# Side-chain swaps in a nanobody against acylphosphatase

The target was acylphosphatase from Rhodobacterales: MTRAADPDPFRPAGAVPLLITGSLADDGFLDWIRHRAGVLDLQAEIRRLSPTAIRVTVAGPDPLIWAMEAACSLGPAGVLVEDIAREPRQ

The starting nanobody, numbered sequentially along its chain, was: QVQLVETGGGLVQAGGSLRLSCATSGFPFTQDLFGWYRQAPGKERELVASILGNGYKKYADSVKGRFTISRDNAKNTISLEMNSLKPDDTAVYYCNIFDLESLKFLNWGQGTQVTVSS

The predicted pose of the binder on its target:
């Protein structure tokens, strides 16, 4: 894999609320999400709604938001993600 | 160095079908997100469909029910079957691989043009 990359063809999208549902009570999961968003240089606000629901509002290039969604769907050990839905923007 | 080559584009009438193919060379198979993206002139590149290494698939709302992504690990190919094509599907289509561990895309290829006439 080359170290040089093509210029980024993406432009930042507005904030996208992602509703993650499943068995999500694990204490480390919020920090895991925060870490991945940071590596992708995405702005993220994370709010636990319940042991089975977390809202992650992300802003950045759309393909990276999809990549974040894919990463979250796999999750770390200790959680089971059953669904991730993009909520309507407010 | 992993390379991506898109093929299968062309001119087709509305309602028609095309099958795009993405050949990869030597890519590792664990924790990869394989995706098809498209970019029309003057627009942002957008996700069309993606498939994870475990087979889980995701589609943009605009193509659900019409497009199907598939992965053939033995042949190192990713395919996009496009049915019921519409003029709004006109774009250059790109495949890419996002490494979920390093959190990086590979270098983008040239893409393949899909043009849907009314």
């Amino acid at each position: 894999m080359t170290r040089a990359a093509d210029p980024d063809p993406f432009r930042p999208a507005g904030a996208v609320p992602l509703l993650i549902t499943g068995s999500l009570a694990d204490d480390g999961f919020l920090d895991w999400i925060r870490h991945r968003a940071g590596v992708l240089d995405l702005q993220a606000e994370i709010r636990r709604l319940s042991p089975t629901a977390i809202r992650v509002t992300v802003a950045g290039p759309d393909p990276l938001i999809w990549a974040m969604e894919a990463a979250c769907s796999l999750g770390p050990a200790g959680v089971l993600v059953e669904d991730i839905a993009r909520e309507p923007r407010q | 160095q992993v390379q991506l080559v898109e093929t299968g584009g062309g001119l087709v009438q509305a309602g028609g079908s095309l099958r795009l193919s993405c050949a990869t060379s030597g890519f590792p198979f664990t924790q990869d997100l394989f995706g098809w993206y498209r970019q029309a002139p003057g627009k942002e590149r957008e996700l069309v469909a993606s498939i994870l290494g475990n087979g889980y698939k995701k589609y943009a709302d605009s193509v659900k029910g019409r497009f199907t992504i598939s992965r053939d690990n033995a042949k190192n190919t990713i395919s996009l079957e496009m049915n019921s094509l519409k003029p709004d599907d006109t774009a250059v289509y790109y495949c890419n691989i996002f490494d979920l561990e390093s959190l990086k895309f590979l270098n983008w290829g040239q893409g393949t043009q899909v043009t849907v006439s009314s």

All structures and binding effects described here were predicted by computation, and none was measured.

## 1. Position 103

The first mutant swapped L to A at position 103, in CDR3, and was strongly favored by the calculation. The starting nanobody had no reliable placement on the target, whereas this one settled with A103 against the target's helical V39 and L40. Leucine may have been too bulky to let the loop approach. The mutant became the incumbent, the design to beat.

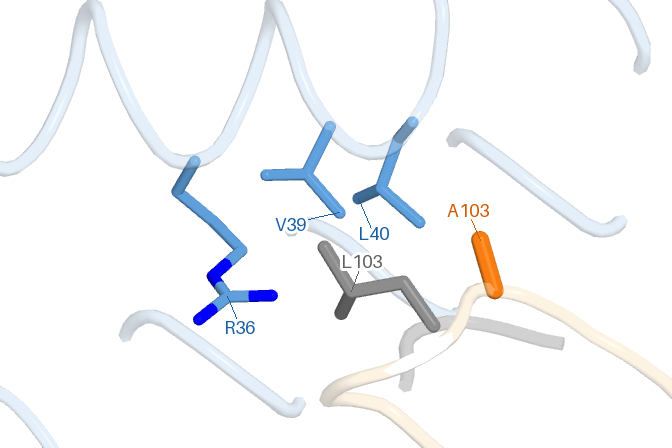
L to A at position 103 near target R36, V39 and L40, with the old side chain gray, the new one orange and target residues blue. Throughout, dashed lines are the polar contacts of just the one model drawn; a bond that most other predictions lack is treated as absent in the text.

## 2. Positions 52, 54, 56 and 59

This CDR2 mutant combined L to Q at position 52, N to Y at 54, Y to F at 56 and Y to V at 59. It was expected to hurt greatly and was dropped. In the incumbent, L52 lay against target A70 and L74, N54 hydrogen-bonded to S73, Y56 covered E69, A70 and S73, and Y59 grazed W66. The mutant had no dependable pose, and no single swap could be blamed.

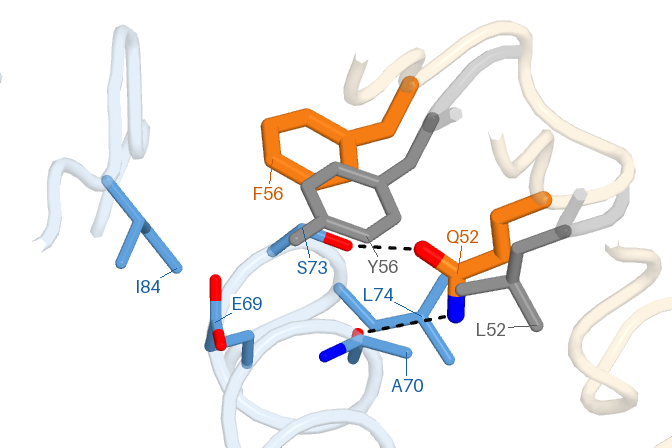
L to Q at position 52 and Y to F at 56, with target E69, A70, S73, L74 and I84.

## 3. Position 98

The calculation strongly disfavored F to W at position 98, in CDR3. F98 had nestled against target L40, L64 and A67, a nonpolar patch spanning two helices. With tryptophan the complex could not be placed reliably, which suggested that the larger ring did not fit. Phenylalanine stayed.

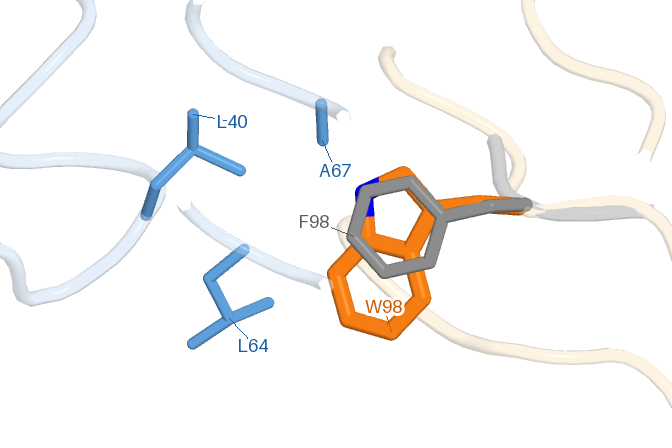
F to W at position 98, overlaid on the earlier pose with target L40, L64 and A67.

## 4. Positions 50, 56, 59 and 98

Swapping S to V at position 50, Y to K at 56, Y to V at 59 and F to Y at 98 was expected to hurt badly. The binder's S50 and Y59 had bordered target W66, Y56 had rested on the same helix, and F98 had occupied the nonpolar patch. No credible pose remained. A hydroxyl in that patch or the loss of the ring at 56 could have contributed. The incumbent stood.

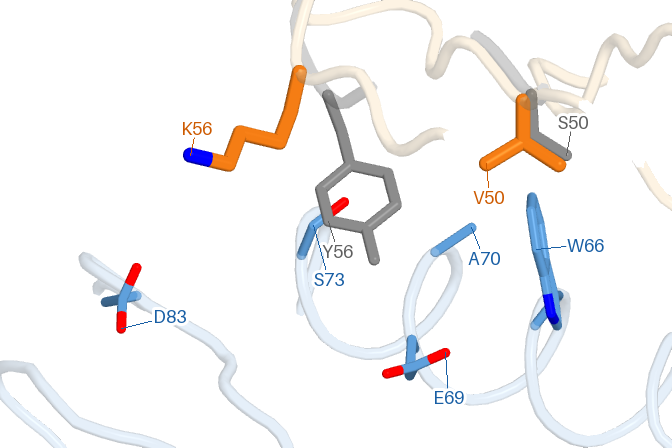
Y to K at position 56 and S to V at 50, overlaid on the earlier pose with target W66, E69, A70, S73 and D83.

## 5. Position 52

On its own, L to N at position 52 was heavily disfavored and was discarded. The binder lost its defined pose when an amide replaced the leucine beside target A70 and L74. Those side chains offer no hydrogen bonds, so a well-fitting nonpolar partner probably mattered, as the earlier glutamine mutant had also hinted.

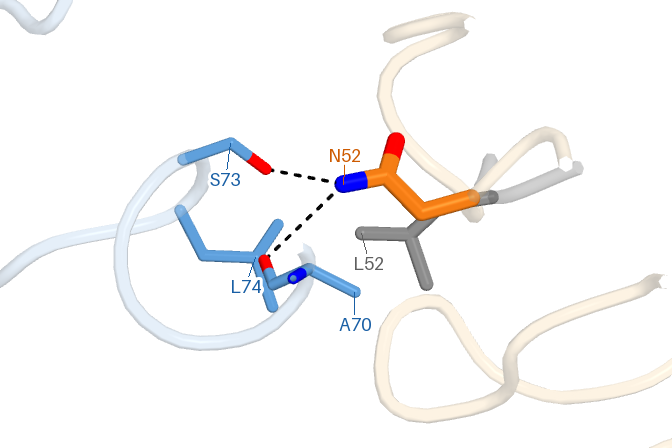
L to N at position 52, with target A70, S73 and L74.

## 6. Positions 30, 56, 58 and 106

This mutant carried T to I at position 30, Y to F at 56, K to R at 58 and L to S at 106. It was expected to help, and all its swaps passed into the new incumbent.

In CDR1, I30 lay against target L74, which threonine had only brushed. F56 kept the tyrosine's contacts, so the hydroxyl appeared dispensable. R58 retained the lysine's contact with target W66 and salt bridge to E69, and added packing against R86 despite their like charges. Position 106 had no lasting contact either way. Elsewhere, the binder's L100 reached target A70, while its E44 lost a salt bridge to R11. Added nonpolar contact may have helped, but no swap was isolated.

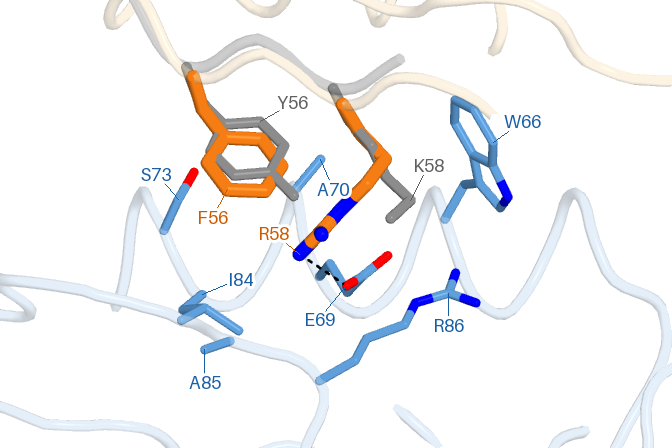
K to R at position 58 and Y to F at 56, with target W66, E69, A70, S73 and I84 to R86.

## 7. Positions 56, 58 and 98

A large penalty was expected from F to L at position 56, R to Y at 58 and F to S at 98, so none was kept. Together they removed the ring over target E69, A70 and S73, the charge paired with E69, and the ring against L40, L64 and A67. Any of these losses might explain why the mutant found no stable placement.

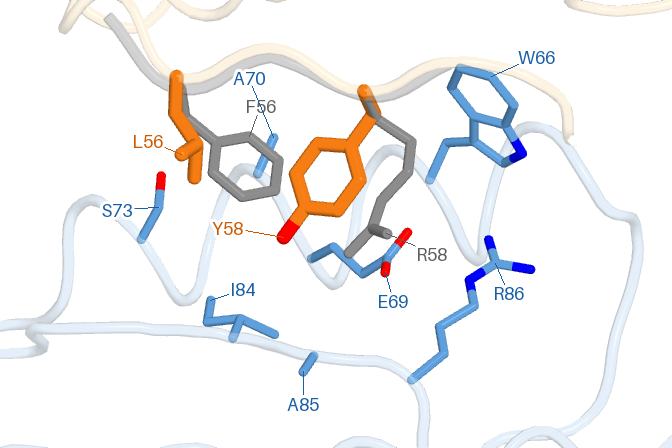
R to Y at position 58 and F to L at 56, overlaid on the earlier pose with target W66, E69, A70, S73 and I84 to R86.

## 8. Positions 30, 54, 56 and 58

The mutant with I to R at position 30, N to Y at 54, F to L at 56 and R to K at 58 was strongly disfavored and set aside. It still docked, but with a thinner interface. R30 only skimmed target L74, Y54 lost the asparagine's hydrogen bonds to S73, and L56 merely grazed S73. K58 kept the E69 salt bridge but no longer leaned on R86. The binder's A60 and L100 also lost contact with target W66 and A71, respectively.

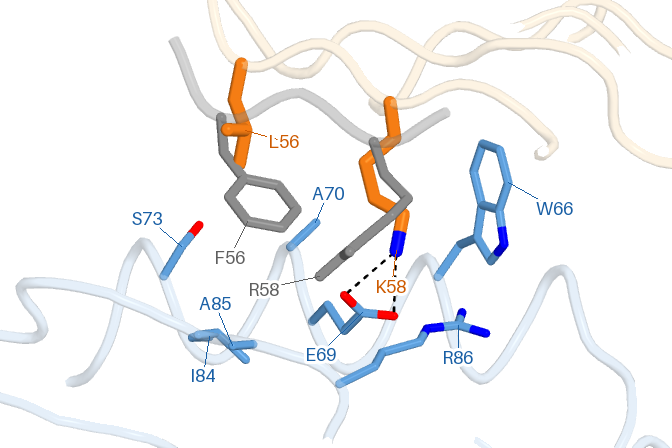
R to K at position 58 and F to L at 56, with target W66, E69, A70, S73 and I84 to R86.

## 9. Positions 52, 56, 59 and 100

Next came L to F at position 52, F to L at 56, Y to L at 59 and L to K at 100, which were expected to hurt severely. The incumbent's L100, in CDR3, sat on target A67, A70 and A71 while its backbone hydrogen-bonded to R36. Lysine could have put a charge on those alanines, and the CDR2 swaps could have spoiled the neighboring fit. The pose became uncertain and the incumbent remained.

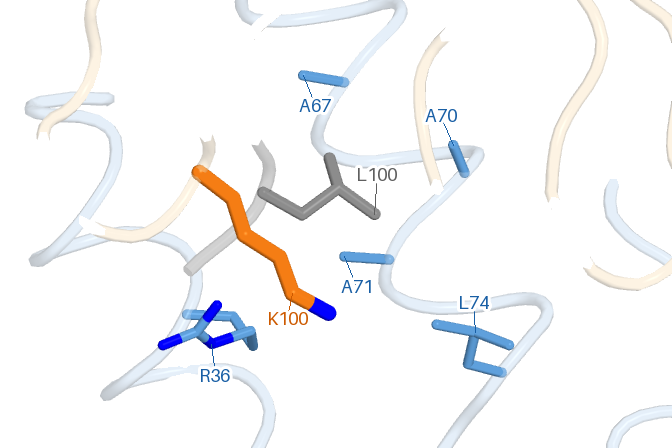
L to K at position 100, overlaid on the earlier pose with target R36, A67, A70, A71 and L74.

## 10. Positions 33, 58, 59 and 105

The calculation came down firmly against L to I at position 33, R to K at 58, Y to F at 59 and F to H at 105. I33 and F59 kept their predecessors' contacts, and K58 again gave up packing on target R86. H105 lost the phenylalanine's hold on target F10 and P63, while the framework's Y37 and R45 left F10 and its L47 left P63. That loosening probably outweighed a new salt bridge from binder E101 to target R36. Nothing was carried forward.

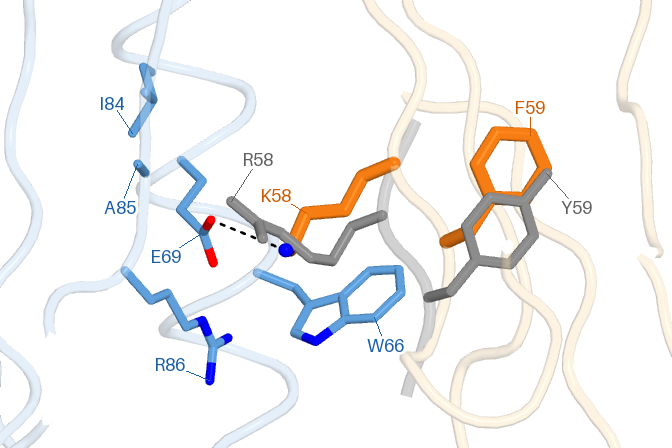
R to K at position 58 and Y to F at 59, with target W66, E69 and I84 to R86.

## 11. Position 100

L to Y at position 100 was expected to hurt considerably. Tyrosine reached target V39 and L40 and hydrogen-bonded to the R36 backbone, but left A70. Other contacts appeared, including binder E101 with target R36 and binder W108 with target D8. However, the binder's I30 lost L74, L33 lost A70, and N54 lost its bond to the S73 backbone. The larger ring seemed to shift the nanobody away from that end of the helix, so leucine was retained.

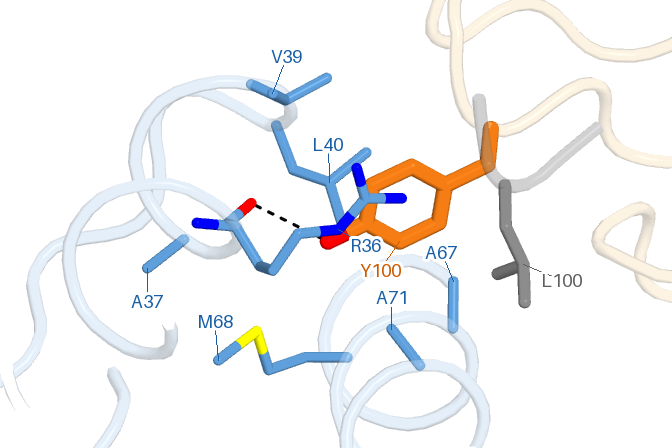
L to Y at position 100, with target R36, A37, V39, L40, A67, M68 and A71.

## 12. Positions 33, 50, 56 and 100

Combining L to I at position 33, S to T at 50, F to M at 56 and L to G at 100 was strongly disfavored. The original side chains had all touched the target helix bearing W66, A67 and A70, and the mutant could not be positioned with confidence. Removing the side chain at 100 was a plausible cause, though it was not tested separately here. The incumbent was unchanged.

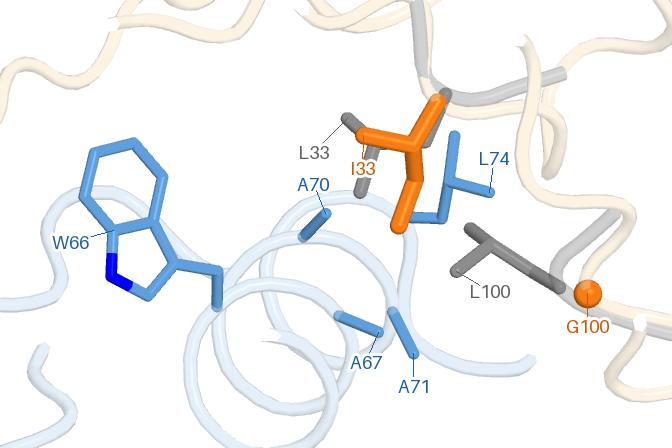
L to G at position 100 and L to I at 33, overlaid on the earlier pose with target W66, A67, A70, A71 and L74.

## 13. Positions 50, 58 and 103

S to N at position 50, R to Y at 58 and A to I at 103 were together expected to hurt greatly and were rejected. No trustworthy pose emerged. Asparagine added bulk beside target W66, and tyrosine could not replace the salt bridge to E69. A103 had only lightly touched target V39 and L40, yet isoleucine may have crowded them, as the starting leucine perhaps had.

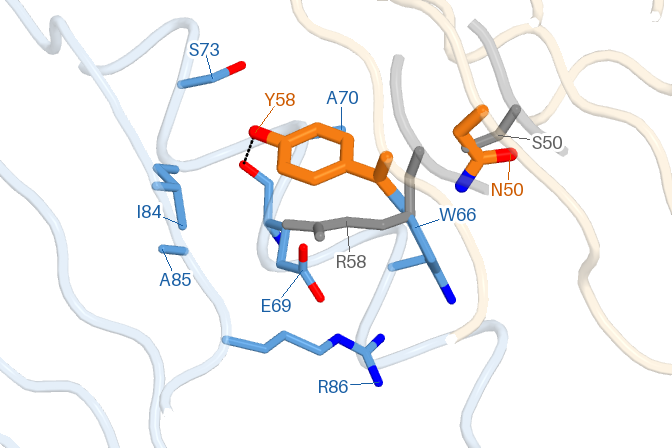
R to Y at position 58 and S to N at 50, with target W66, E69, A70, S73 and I84 to R86.

## 14. Positions 31, 99 and 101

Q to E at position 31, D to N at 99 and E to D at 101 were favored by the calculation, and this mutant became the incumbent. D101, in CDR3, formed a salt bridge with target R36, where glutamate had only brushed R36 and V39. E31 skimmed target L74 as glutamine had, and position 99 stayed out of steady contact. The shorter acid may have met the arginine more readily, although the other swaps could have contributed.

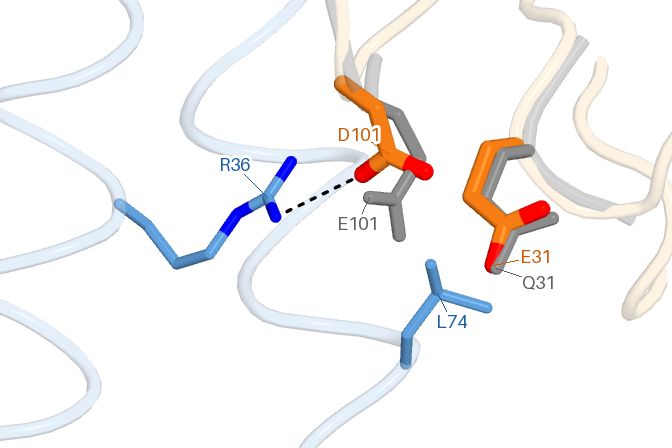
E to D at position 101 and Q to E at 31, with target R36 and L74.

## 15. Position 100

Tested alone, L to G at position 100 was expected to hurt sharply and was not adopted. The mutant had no reliable pose. Glycine could in principle keep the backbone hydrogen bond to target R36, so the likelier causes were lost packing on A67, A70 and A71 and a more flexible loop.

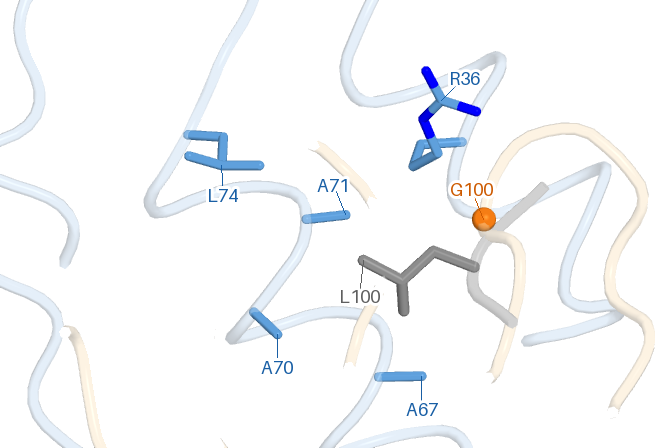
L to G at position 100, with target R36, A67, A70, A71 and L74.

## 16. Position 33

L to Y at position 33, in CDR1, was strongly disfavored. Tyrosine kept the leucine's contacts with target A67 and A70 and added W66, so the contacts did not explain the result. Leucine stayed.

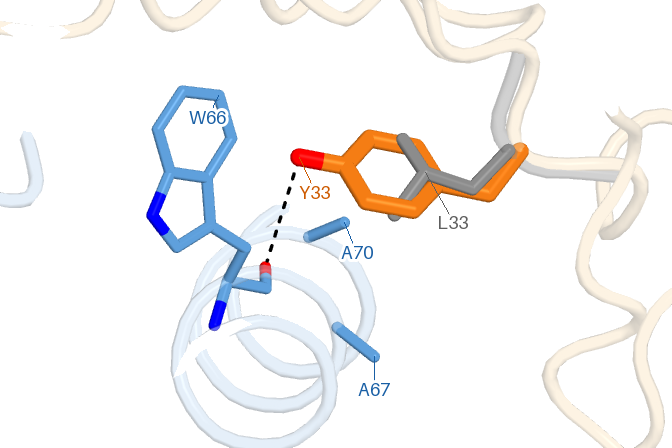
L to Y at position 33, with target W66, A67 and A70.

## 17. Positions 54, 59 and 100

N to V at position 54, Y to R at 59 and L to I at 100 were expected to hurt substantially, and the incumbent held. The pose was no longer well defined. Valine could not reproduce the hydrogen bonds to target S73, arginine placed a charge near W66, and isoleucine changed the shape presented to A67, A70 and A71. Their separate effects were unknown.

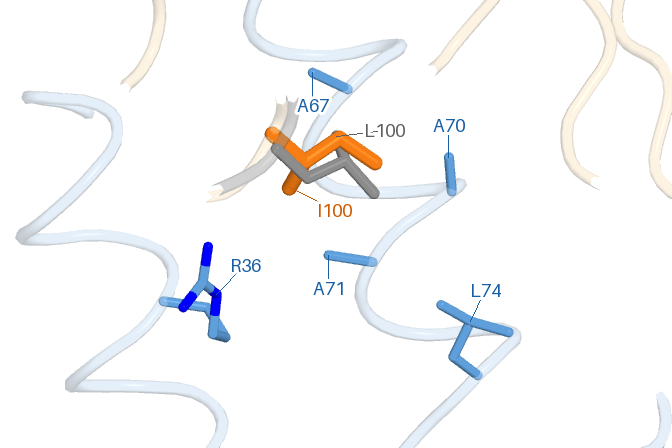
L to I at position 100, with target R36, A67, A70, A71 and L74.

## What the predictions favored

The best design was mutant 14, which also carried the swaps of mutants 1 and 6. It had a confidently predicted interface and was strongly favored over the start.

Its sequence was: QVQLVETGGGLVQAGGSLRLSCATSGFPFIEDLFGWYRQAPGKERELVASILGNGFKRYADSVKGRFTISRDNAKNTISLEMNSLKPDDTAVYYCNIFNLDSAKFSNWGQGTQVTVSS

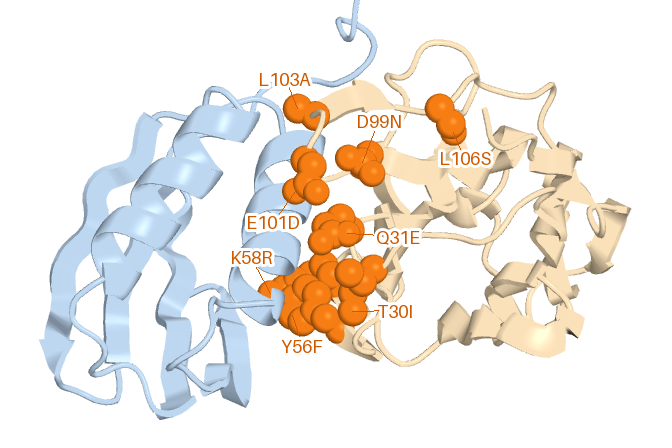
The final complex, with the target pale blue, the binder pale orange and side chains that differ from the start as orange spheres.

The predictions favored a closely fitted nonpolar surface against the target helix running from P63 to L74. The binder's L33, L52 and L100 covered its alanines, F98 met target L40, L64 and A67, and I30 met L74. F56 lay over target E69, A70, S73 and I84. Framework residues extended the interface, with L47 and A60 joining CDR2's small S50 at target W66, and Y37, R45 and W108 gathering around F10.

Around this core, the favored polar side chains each had a partner: binder N54 with target S73, R58 with E69 and the I84 backbone, and D101 with R36. A small alanine was preferred to leucine at binder position 103.

The clearest things to avoid, each shown by a single swap, were larger rings at binder positions 33, 98 and 100, asparagine at 52 and glycine at 100. Extra contacts did not ensure a better prediction, and this target appeared to reward side chains of the right size and shape.